# Side-chain swaps in a minibinder against a gammaproteobacterial iron transporter

A protein surface made of strands and loops poses a mixed chemical problem. Nonpolar side chains, charges and backbone groups lie close together, and a binder must compensate for the water it displaces from the polar ones. Here the surface belonged to an iron transporter from Gammaproteobacteria, possibly a single domain of it, and its partner was a 78-residue helical minibinder. All structures and binding effects described here were computed rather than measured.

Target sequence: MKYLKLGLLSAFSSLLPTMVSAADVEIGTVEQAGMEIVAVYIQPVTMAPMLPGGSNEADIHLEADIHALKDNQHGFSEGDWVPYLGIAYTINKVGSDWSTTGSFMPMVASDGPHYARNIKLDGAGKYTLRYNISPPPFNGLYRHTDKETGVVDWWQPFDLEWNFTYVGIGKKGGY

Starting binder: EIRRLIREIRRELKELRAQFPDNDVIRHFLLQYGGEDAEYDEDDLGELEDLAEYLQDSGDPADRRVAAIIRRQLALLR

The predicted pose of the binder on its target:
């Protein structure tokens, strides 16, 4: 019988905390609703299709990296990216009335699919971040309900909240 | 010379980190600035000025120390 190494079970995203590279700024990680949910940002990226107005003025590429846990009850395997999620974000600057809100787009990079958006912040400072996460049926995913192949009903939308400090993204290739 | 400014700020923040090992500003600055291949310009000086201005009135004493370091180093550049 072959032994399954613990690291292989997660595909680096399902059994261990997401490994943030030196360029990534992890804001926080939560396990909820059968998912590991990581809020993280990197420097802005370019995308296709191109967003209206371009993204030349963005400060960060904010991500929600969301993968199924081992005990997911909705038919996803451990480490699977969870598709069809609705993710709205709200960012407030602490000590200011500045805020921004919007929703993430699904997209794919060389390391796989994720939810993200390029975002313009209000300069260096301390911020609060809130995600509102809606389950896949809100975006058209069906589930089986029969006795033999069905999965449990979906969870209700929920909020997550973190704080982070933006000190400037620096230059690419630097730490 | 902007690169030299960044190196001096980093040096002082590494020393300050010993006193405030959990301060987010210090940790993120050391992560985000000072890479070997980084190029800096006047926009980066503006970001440093904005950061120091934001931090100088913080309730966190480590943040205020970071602001003082940044302001001093910027003044030496001028």
């Amino acid at each position: 019988m072959k032994y399954l190494k613990l690291g292989l079970l997660s595909a680096f995203s399902s059994l261990l905390p997401t490994m943030v590279s030196a360029a990534d700024v992890e804001i926080g990680t939560v396990e909820q609703a059968g998912m590991e949910i990581v809020a993280v940002y990197i420097q802005p990226v370019t995308m296709a299709p191109m967003l209206p107005g371009g993204s030349n003025e963005a400060d960060i590429h904010l991500e929600a990296d969301i993968h199924a846990l081992k005990d997911n009850q909705h038919g996803f395997s451990e480490g699977d990216w969870v598709p069809y999620l609705g993710i709205a974000y709200t960012i407030n600057k602490v000590g200011s009335d500045w805020s921004t809100t919007g929703s993430f787009m699904p997209m794919v990079a060389s390391d796989g699919p994720h939810y993200a958006r390029n975002i313009k912040l209000d300069g260096a400072g301390k911020y609060t971040l809130r995600y509102n996460i809606s389950p896949p049926p809100f975006n058209g995913l069906y589930r089986h309900t029969d006795k033999e192949t069905g999965v449990v009903d979906w969870w209700q939308p929920f909020d997550l909240e973190w704080n982070f400090t933006y000190v400037g993204i620096g230059k690419k290739g630097g730490y | 010379e902007i690169r030299r400014l960044i190196r001096e700020i980093r040096r002082e923040l590494k020393e300050l980190r010993a006193q405030f090992p959990d301060n987010d500003v210090i940790r993120h600055f050391l992560l985000q600035y000072g890479g070997e291949d980084a190029e800096y310009d006047e926009d980066d000086l503006g970001e440093l000025e904005d950061l120091a201005e934001y931090l100088q009135d913080s309730g966190d004493p480590a943040d205020r120390r970071v602001a003082a370091i940044i302001r001093r180093q910027l003044a030496l550049l001028r």

Each mutant was built from, and compared with, the best design up to that point, called the reference. All swaps were in the binder.

## Helices 2 and 3 and the loop between them

Gln32Leu/Glu47Val/Tyr54Phe changed one residue in helix 2 and two in helix 3. The original residues had no assignable contacts, because the starting binder could not be placed reliably. Predicted affinity was higher, and this mutant became the reference. Leu32 packed against target Val25 and Ile169, Phe54 lay on target Gly125 and Lys126, and Val47 grazed target Val167 and Gly168. A less polar face was probably easier to bury, although no swap could be credited alone.

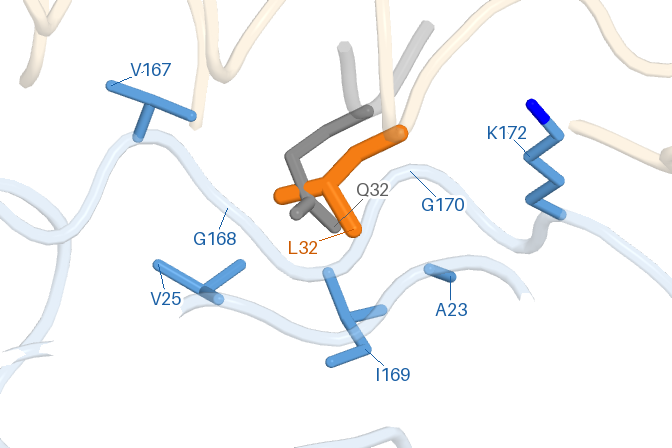
Gln32Leu, with the old side chain in gray, the new one in orange, and target residues including Val25, Val167 and Ile169 in blue. In every panel, a dashed line is a polar contact in that particular model; a bond that most other predictions lack is treated as absent in the text.

In Ala38Val/Asp50Glu/Phe54Leu, the loop alanine had rested on target Lys171, the aspartate had brushed target Ala124, and the phenylalanine had covered target Gly125 and Lys126. The combination was predicted to weaken binding. No dependable placement emerged, so new contacts could not be read. Leucine may have been a poor substitute for a flat ring lying over glycine.

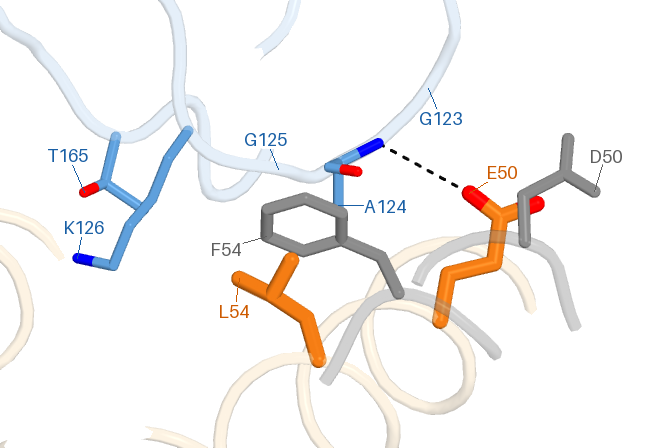
Phe54Leu and Asp50Glu beside target Ala124, Gly125 and Lys126.

Asp41Phe/Asp44Asn/Phe54Leu combined the same ring replacement with swaps at two aspartates, of which Asp41 had formed a salt bridge with target Lys171 and Asp44 had packed against it. Predicted affinity was much lower, and the binder's position was again uncertain. Since the preceding mutant shared Phe54Leu, the larger drop plausibly reflected the loss of two negative charges beside a lysine.

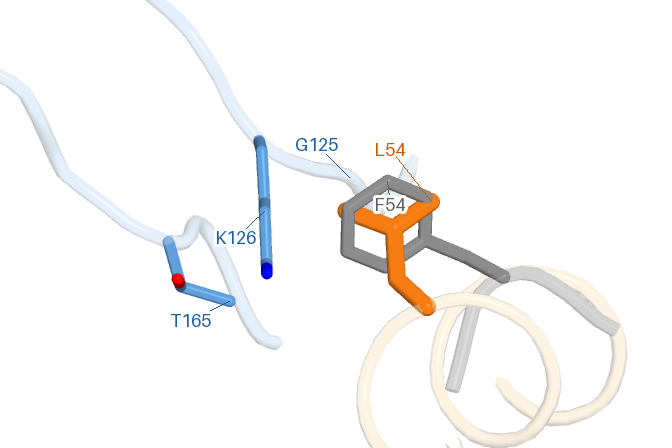
Phe54Leu with target Gly125, Lys126 and Thr165.

Glu39Leu/Asp41Ser/Phe54Tyr replaced a glutamate at the fringe of target Lys171 and the aspartate paired with that lysine, and returned a hydroxyl to the ring on target Gly125 and Lys126. Binding was predicted to weaken, with no well-defined complex. Lost charge attraction or the cost of burying the hydroxyl could have been responsible.

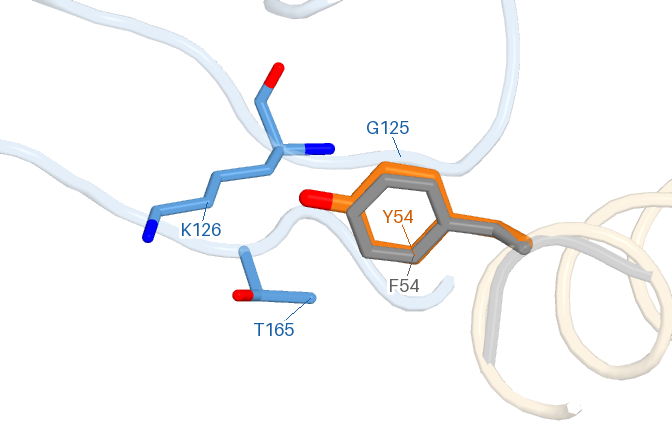
Phe54Tyr, overlaid on the reference pose, near target Gly125 and Lys126.

Of the residues changed in Asp24Glu/His28Val/Ala38Gly, binder Asp24 had lacked a lasting contact, His28 had packed against target Val25 and Val167, and Ala38 had met target Lys171. This mutant had higher predicted affinity and was adopted as the reference. Val28 kept both valine contacts, Glu24 just reached target Thr165, and Gly38 lost the lysine contact. A compact nonpolar side chain may have suited the two target valines better than a polar imidazole, though the swap was not isolated.

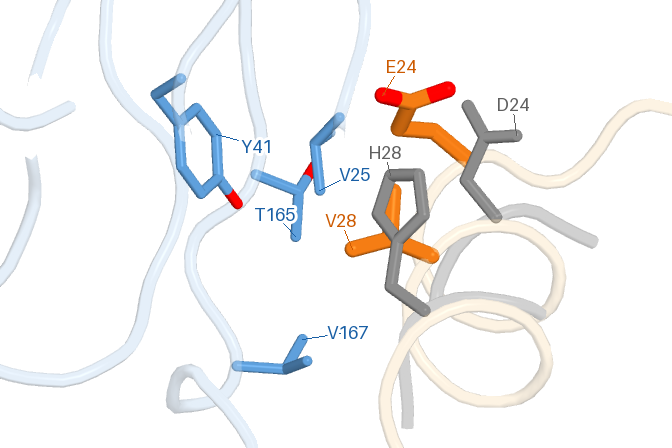
His28Val and Asp24Glu with target Val25, Thr165 and Val167.

Phe29Leu/Phe54Ile/Leu55Ala altered three hydrophobic residues. Phe29 had skimmed target Val167, Phe54 had lain against target Lys93, Gly125 and Lys126, and Leu55 had no regular target partner. The swaps were predicted to weaken binding greatly. The binder adopted a different pose, with Ile54 against target Ile169 and Gly170, and neither Leu29 nor Ala55 engaged. The rings may have helped set the orientation, or the smaller residues may have disturbed the binder's own packing.

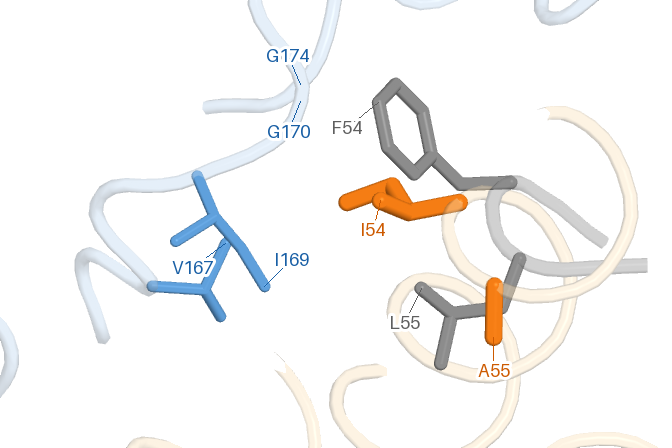
Phe54Ile and Leu55Ala near target Ile169 and Gly170, with the reference binder overlaid on the new pose.

## The rim of the interface and the helices behind it

In Leu31Ile/Leu45Ala/Arg71Leu, only Leu31 of helix 2 had made a persistent contact, with target Val25; the other positions lay in helices 3 and 4. The set was predicted to strengthen binding, and all three swaps were carried forward. Ile31 packed against target Ala23, binder Arg27 gained a hydrogen bond to the backbone of target Glu26, and Ala45 and Leu71 remained off the interface. A small reseating of helix 2 could explain the gain, but indirect effects of the other two swaps were also possible.

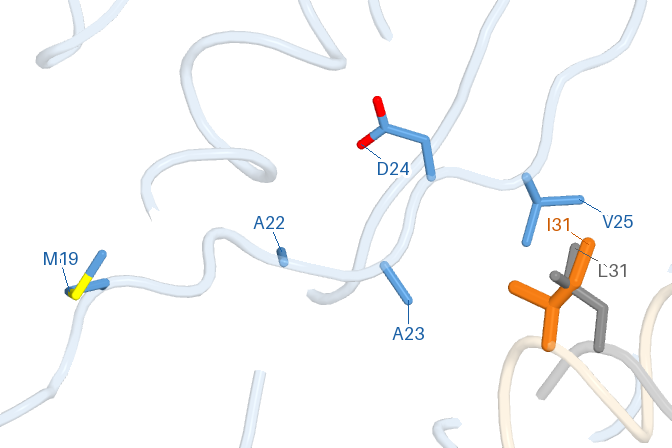
Leu31Ile beside target Ala23, Asp24 and Val25.

Glu1Met/Leu5Ala/Ala18Glu changed the binder's N-terminus and helix 1, at positions with no consistent target contact. Predicted affinity was lower. The new residues also stayed clear of the target, while binder Asp37 gained a salt bridge with target Lys171 and Phe54 lost its packing on target Lys93. These contacts did not readily explain the result; shortening Leu5 may have loosened the helical bundle.

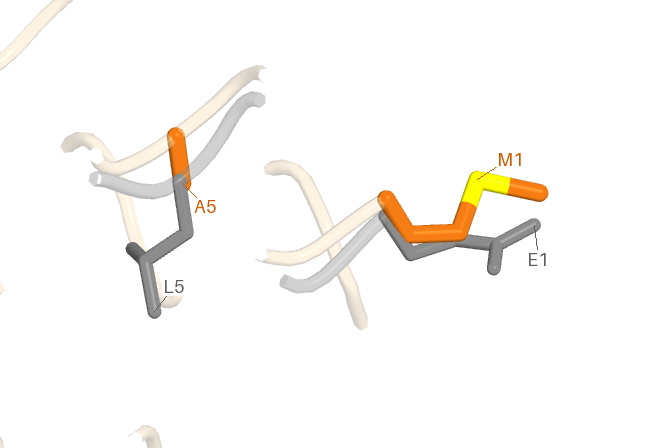
Glu1Met and Leu5Ala, with no target residue near enough to be drawn.

## Around the target's Val167–Lys172 loop

Glu36Ile/Asp41Thr/Leu51Ser replaced an unengaged loop glutamate, an aspartate by then paired with target Lys172, and a helix 3 leucine seated on target Ala124 and Val167. Predicted affinity was far lower. Ile36 and Thr41 made no lasting contacts, while Ser51 touched target Val167 and hydrogen-bonded to its backbone. Binder Glu24 gained packing and hydrogen bonds with target Thr165, but binder Arg27 and Tyr33 lost their bonds to the target backbone, and Phe29 left target Val167. The new polar contacts apparently could not repay these losses, the missing salt bridge and the reduced nonpolar burial.

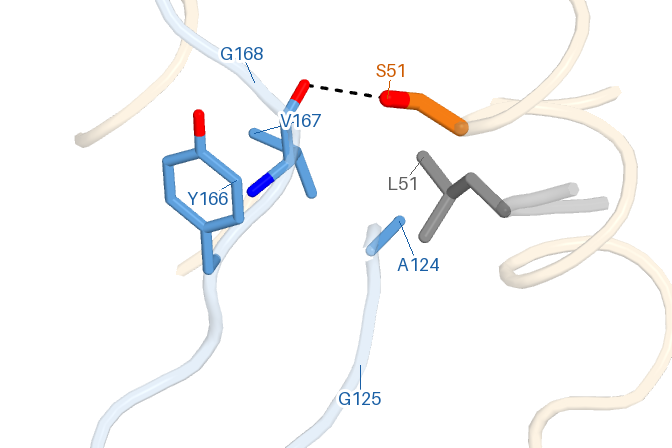
Leu51Ser with target Ala124, Tyr166 and Val167.

Before the Glu24Asp/Tyr33Met/Gly35Tyr swaps, Tyr33 of helix 2 had packed against target Val167 and Gly170 and hydrogen-bonded to the Val167 backbone. Glu24 and Gly35 had lightly touched target Thr165 and Lys171, respectively. Binding was predicted to weaken sharply, and the binder could not be placed with confidence. Methionine has no hydroxyl to supply that hydrogen bond, and a bulky replacement for glycine may also have strained the binder's loop.

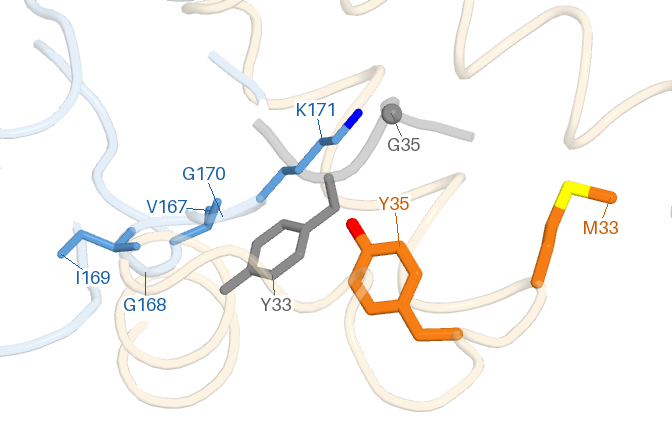
Tyr33Met and Gly35Tyr, overlaid on the reference pose, along target Val167 to Lys171.

Glu36His/Asp44Ser/Leu48Gly changed the unengaged loop glutamate and two helix 3 residues: Asp44, which had formed a salt bridge with target Lys172, and Leu48, which had grazed target Val167. The result was much lower predicted affinity, without a reliable binding mode. Removing the charge pair probably contributed, and glycine, which favors flexibility, may have destabilized the helix.

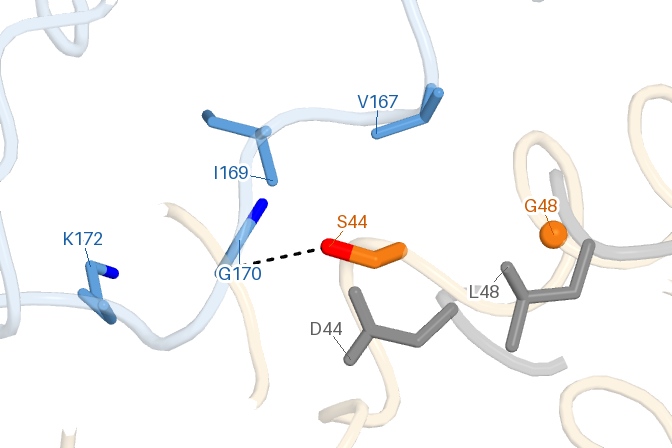
Asp44Ser and Leu48Gly near target Val167 and Lys172.

Val28His/Val47Ile/Leu51Tyr enlarged three residues around target Val167. Val28 had also packed against target Val25 and Thr165, and Leu51 against target Ala124, whereas Val47 had made only glancing contacts. These swaps were predicted to weaken binding substantially. No trustworthy pose remained, suggesting that this patch had little room for larger or more polar groups. Histidine had been accommodated at position 28 earlier, so it was unlikely to be the whole cause.

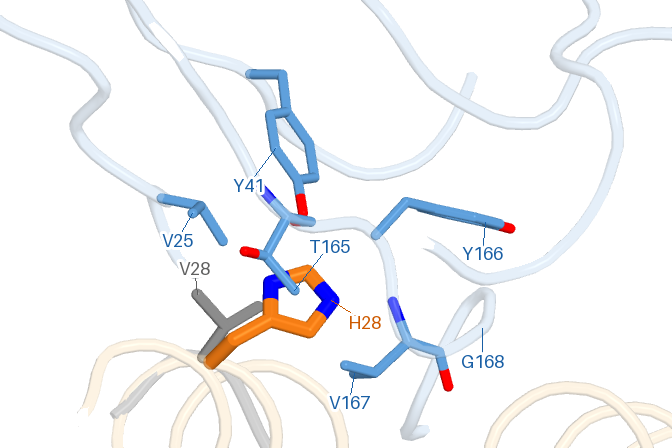
Val28His, overlaid on the reference pose, with target Val25, Thr165 and Val167.

## Helix 2 and the target's Ala23–Glu26 segment

In Glu24Ile/Arg27Leu/Tyr40Gln, the glutamate had brushed target Thr165, the arginine had hydrogen-bonded to the backbone of target Glu26, and the loop tyrosine had covered target Gly170 and Lys171. Predicted affinity was markedly lower, and the complex was poorly defined. Losing a hydrogen-bond donor and an aromatic surface together may have released two separate parts of the interface.

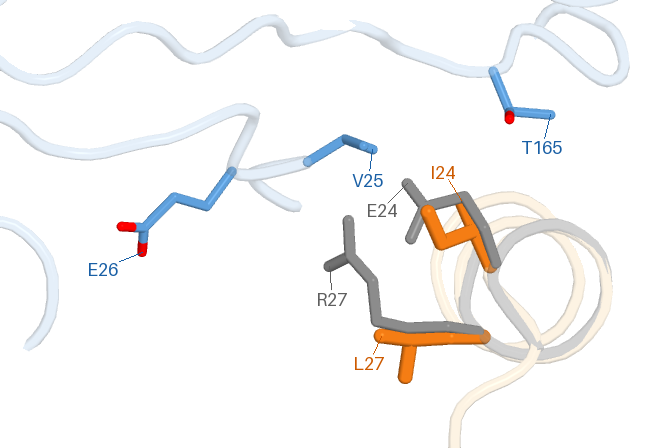
Glu24Ile and Arg27Leu, overlaid on the reference pose, beside target Val25, Glu26 and Thr165.

Ile31Trp/Glu39Asp/Leu51Asp exchanged the isoleucine on target Ala23, a glutamate just within reach of target Lys172, and the leucine on target Ala124 and Val167. A large weakening of binding was predicted, with no placement firm enough to assign contacts. Burying a carboxylate against nonpolar residues was probably costly, and tryptophan may have been too bulky at position 31.

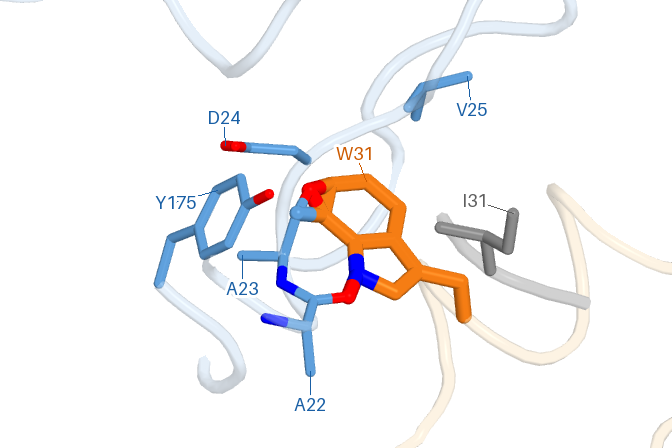
Ile31Trp with target Ala22, Ala23, Val25 and Tyr175.

Val28Ala/Leu32Arg/Glu39Asp trimmed the valine on target Val25, Thr165 and Val167 and shortened the glutamate near target Lys172. Leu32 had packed against target Val25 and shared a backbone-to-backbone hydrogen bond with target Lys171. Predicted affinity was lower. Arg32 preserved both interactions, adding packing on target Val167 and hydrogen bonds to the backbones of target Ala23 and Ile169, while Asp39 still grazed target Lys172. Ala28 retained only target Val167, which binder Phe29 no longer touched, and binder Val25 met target Thr165. Thinner nonpolar packing and the cost of desolvating arginine may have outweighed the added bonds.

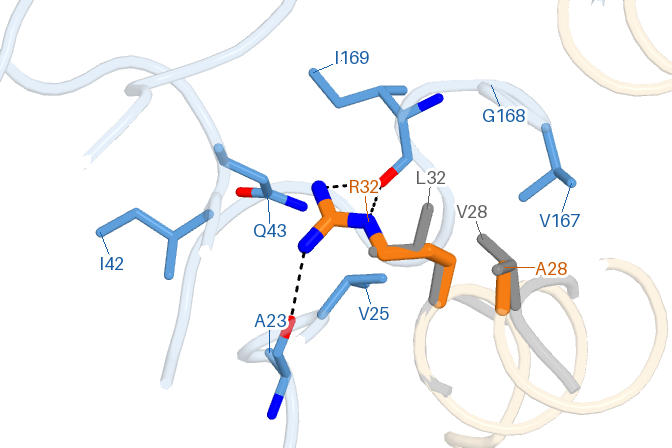
Leu32Arg and Val28Ala with target Ala23, Val25, Val167 and Ile169.

## The interface as a whole

The best design combined Gln32Leu/Glu47Val/Tyr54Phe, Asp24Glu/His28Val/Ala38Gly and Leu31Ile/Leu45Ala/Arg71Leu. Its predicted affinity was far higher than that of the starting binder, and its interface was modelled with confidence.

Final binder: EIRRLIREIRRELKELRAQFPDNEVIRVFLILYGGEDGEYDEDDAGVLEDLAEFLQDSGDPADRRVAAIILRQLALLR

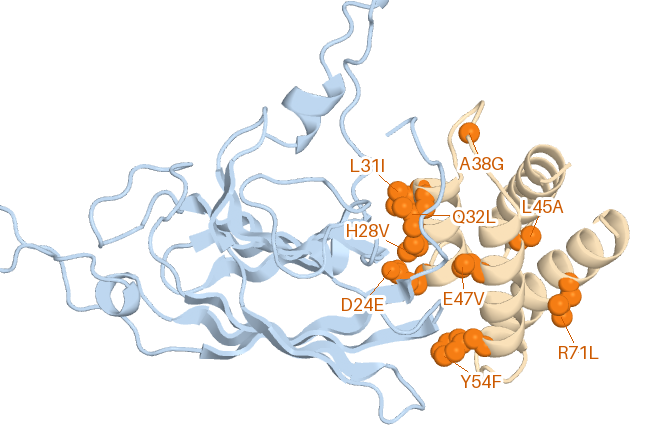
The final complex, with the target in pale blue, the binder in pale orange, and side chains that differ from the start as orange spheres.

The predictions favored a nonpolar center, with binder Val28, Phe29, Ile31, Leu32 and Leu51 covering target Ala23, Val25, Ala124 and Val167. They also favored aromatic rings over glycines and neighboring residues: binder Phe54 on target Gly125, Lys93 and Lys126, Tyr33 on target Gly170 and Val167, and Tyr40 on target Gly170 and Lys171. Binder Arg27 and Tyr33 supplied hydrogen bonds to the target backbone, and the Leu32 main chain paired with that of target Lys171. Acidic residues completed the interface, with binder Asp41 and Asp44 engaging target Lys172 and binder Asp63 engaging target Lys126.

Every mutant that replaced binder Leu51 or Phe54, or neutralized Asp41 or Asp44, had lower predicted affinity, although each also carried other swaps. The predictions therefore favored keeping these side chains, and disfavored crowding the center, trading nonpolar packing for extra hydrogen bonds, or making swaps likely to loosen the supporting helices.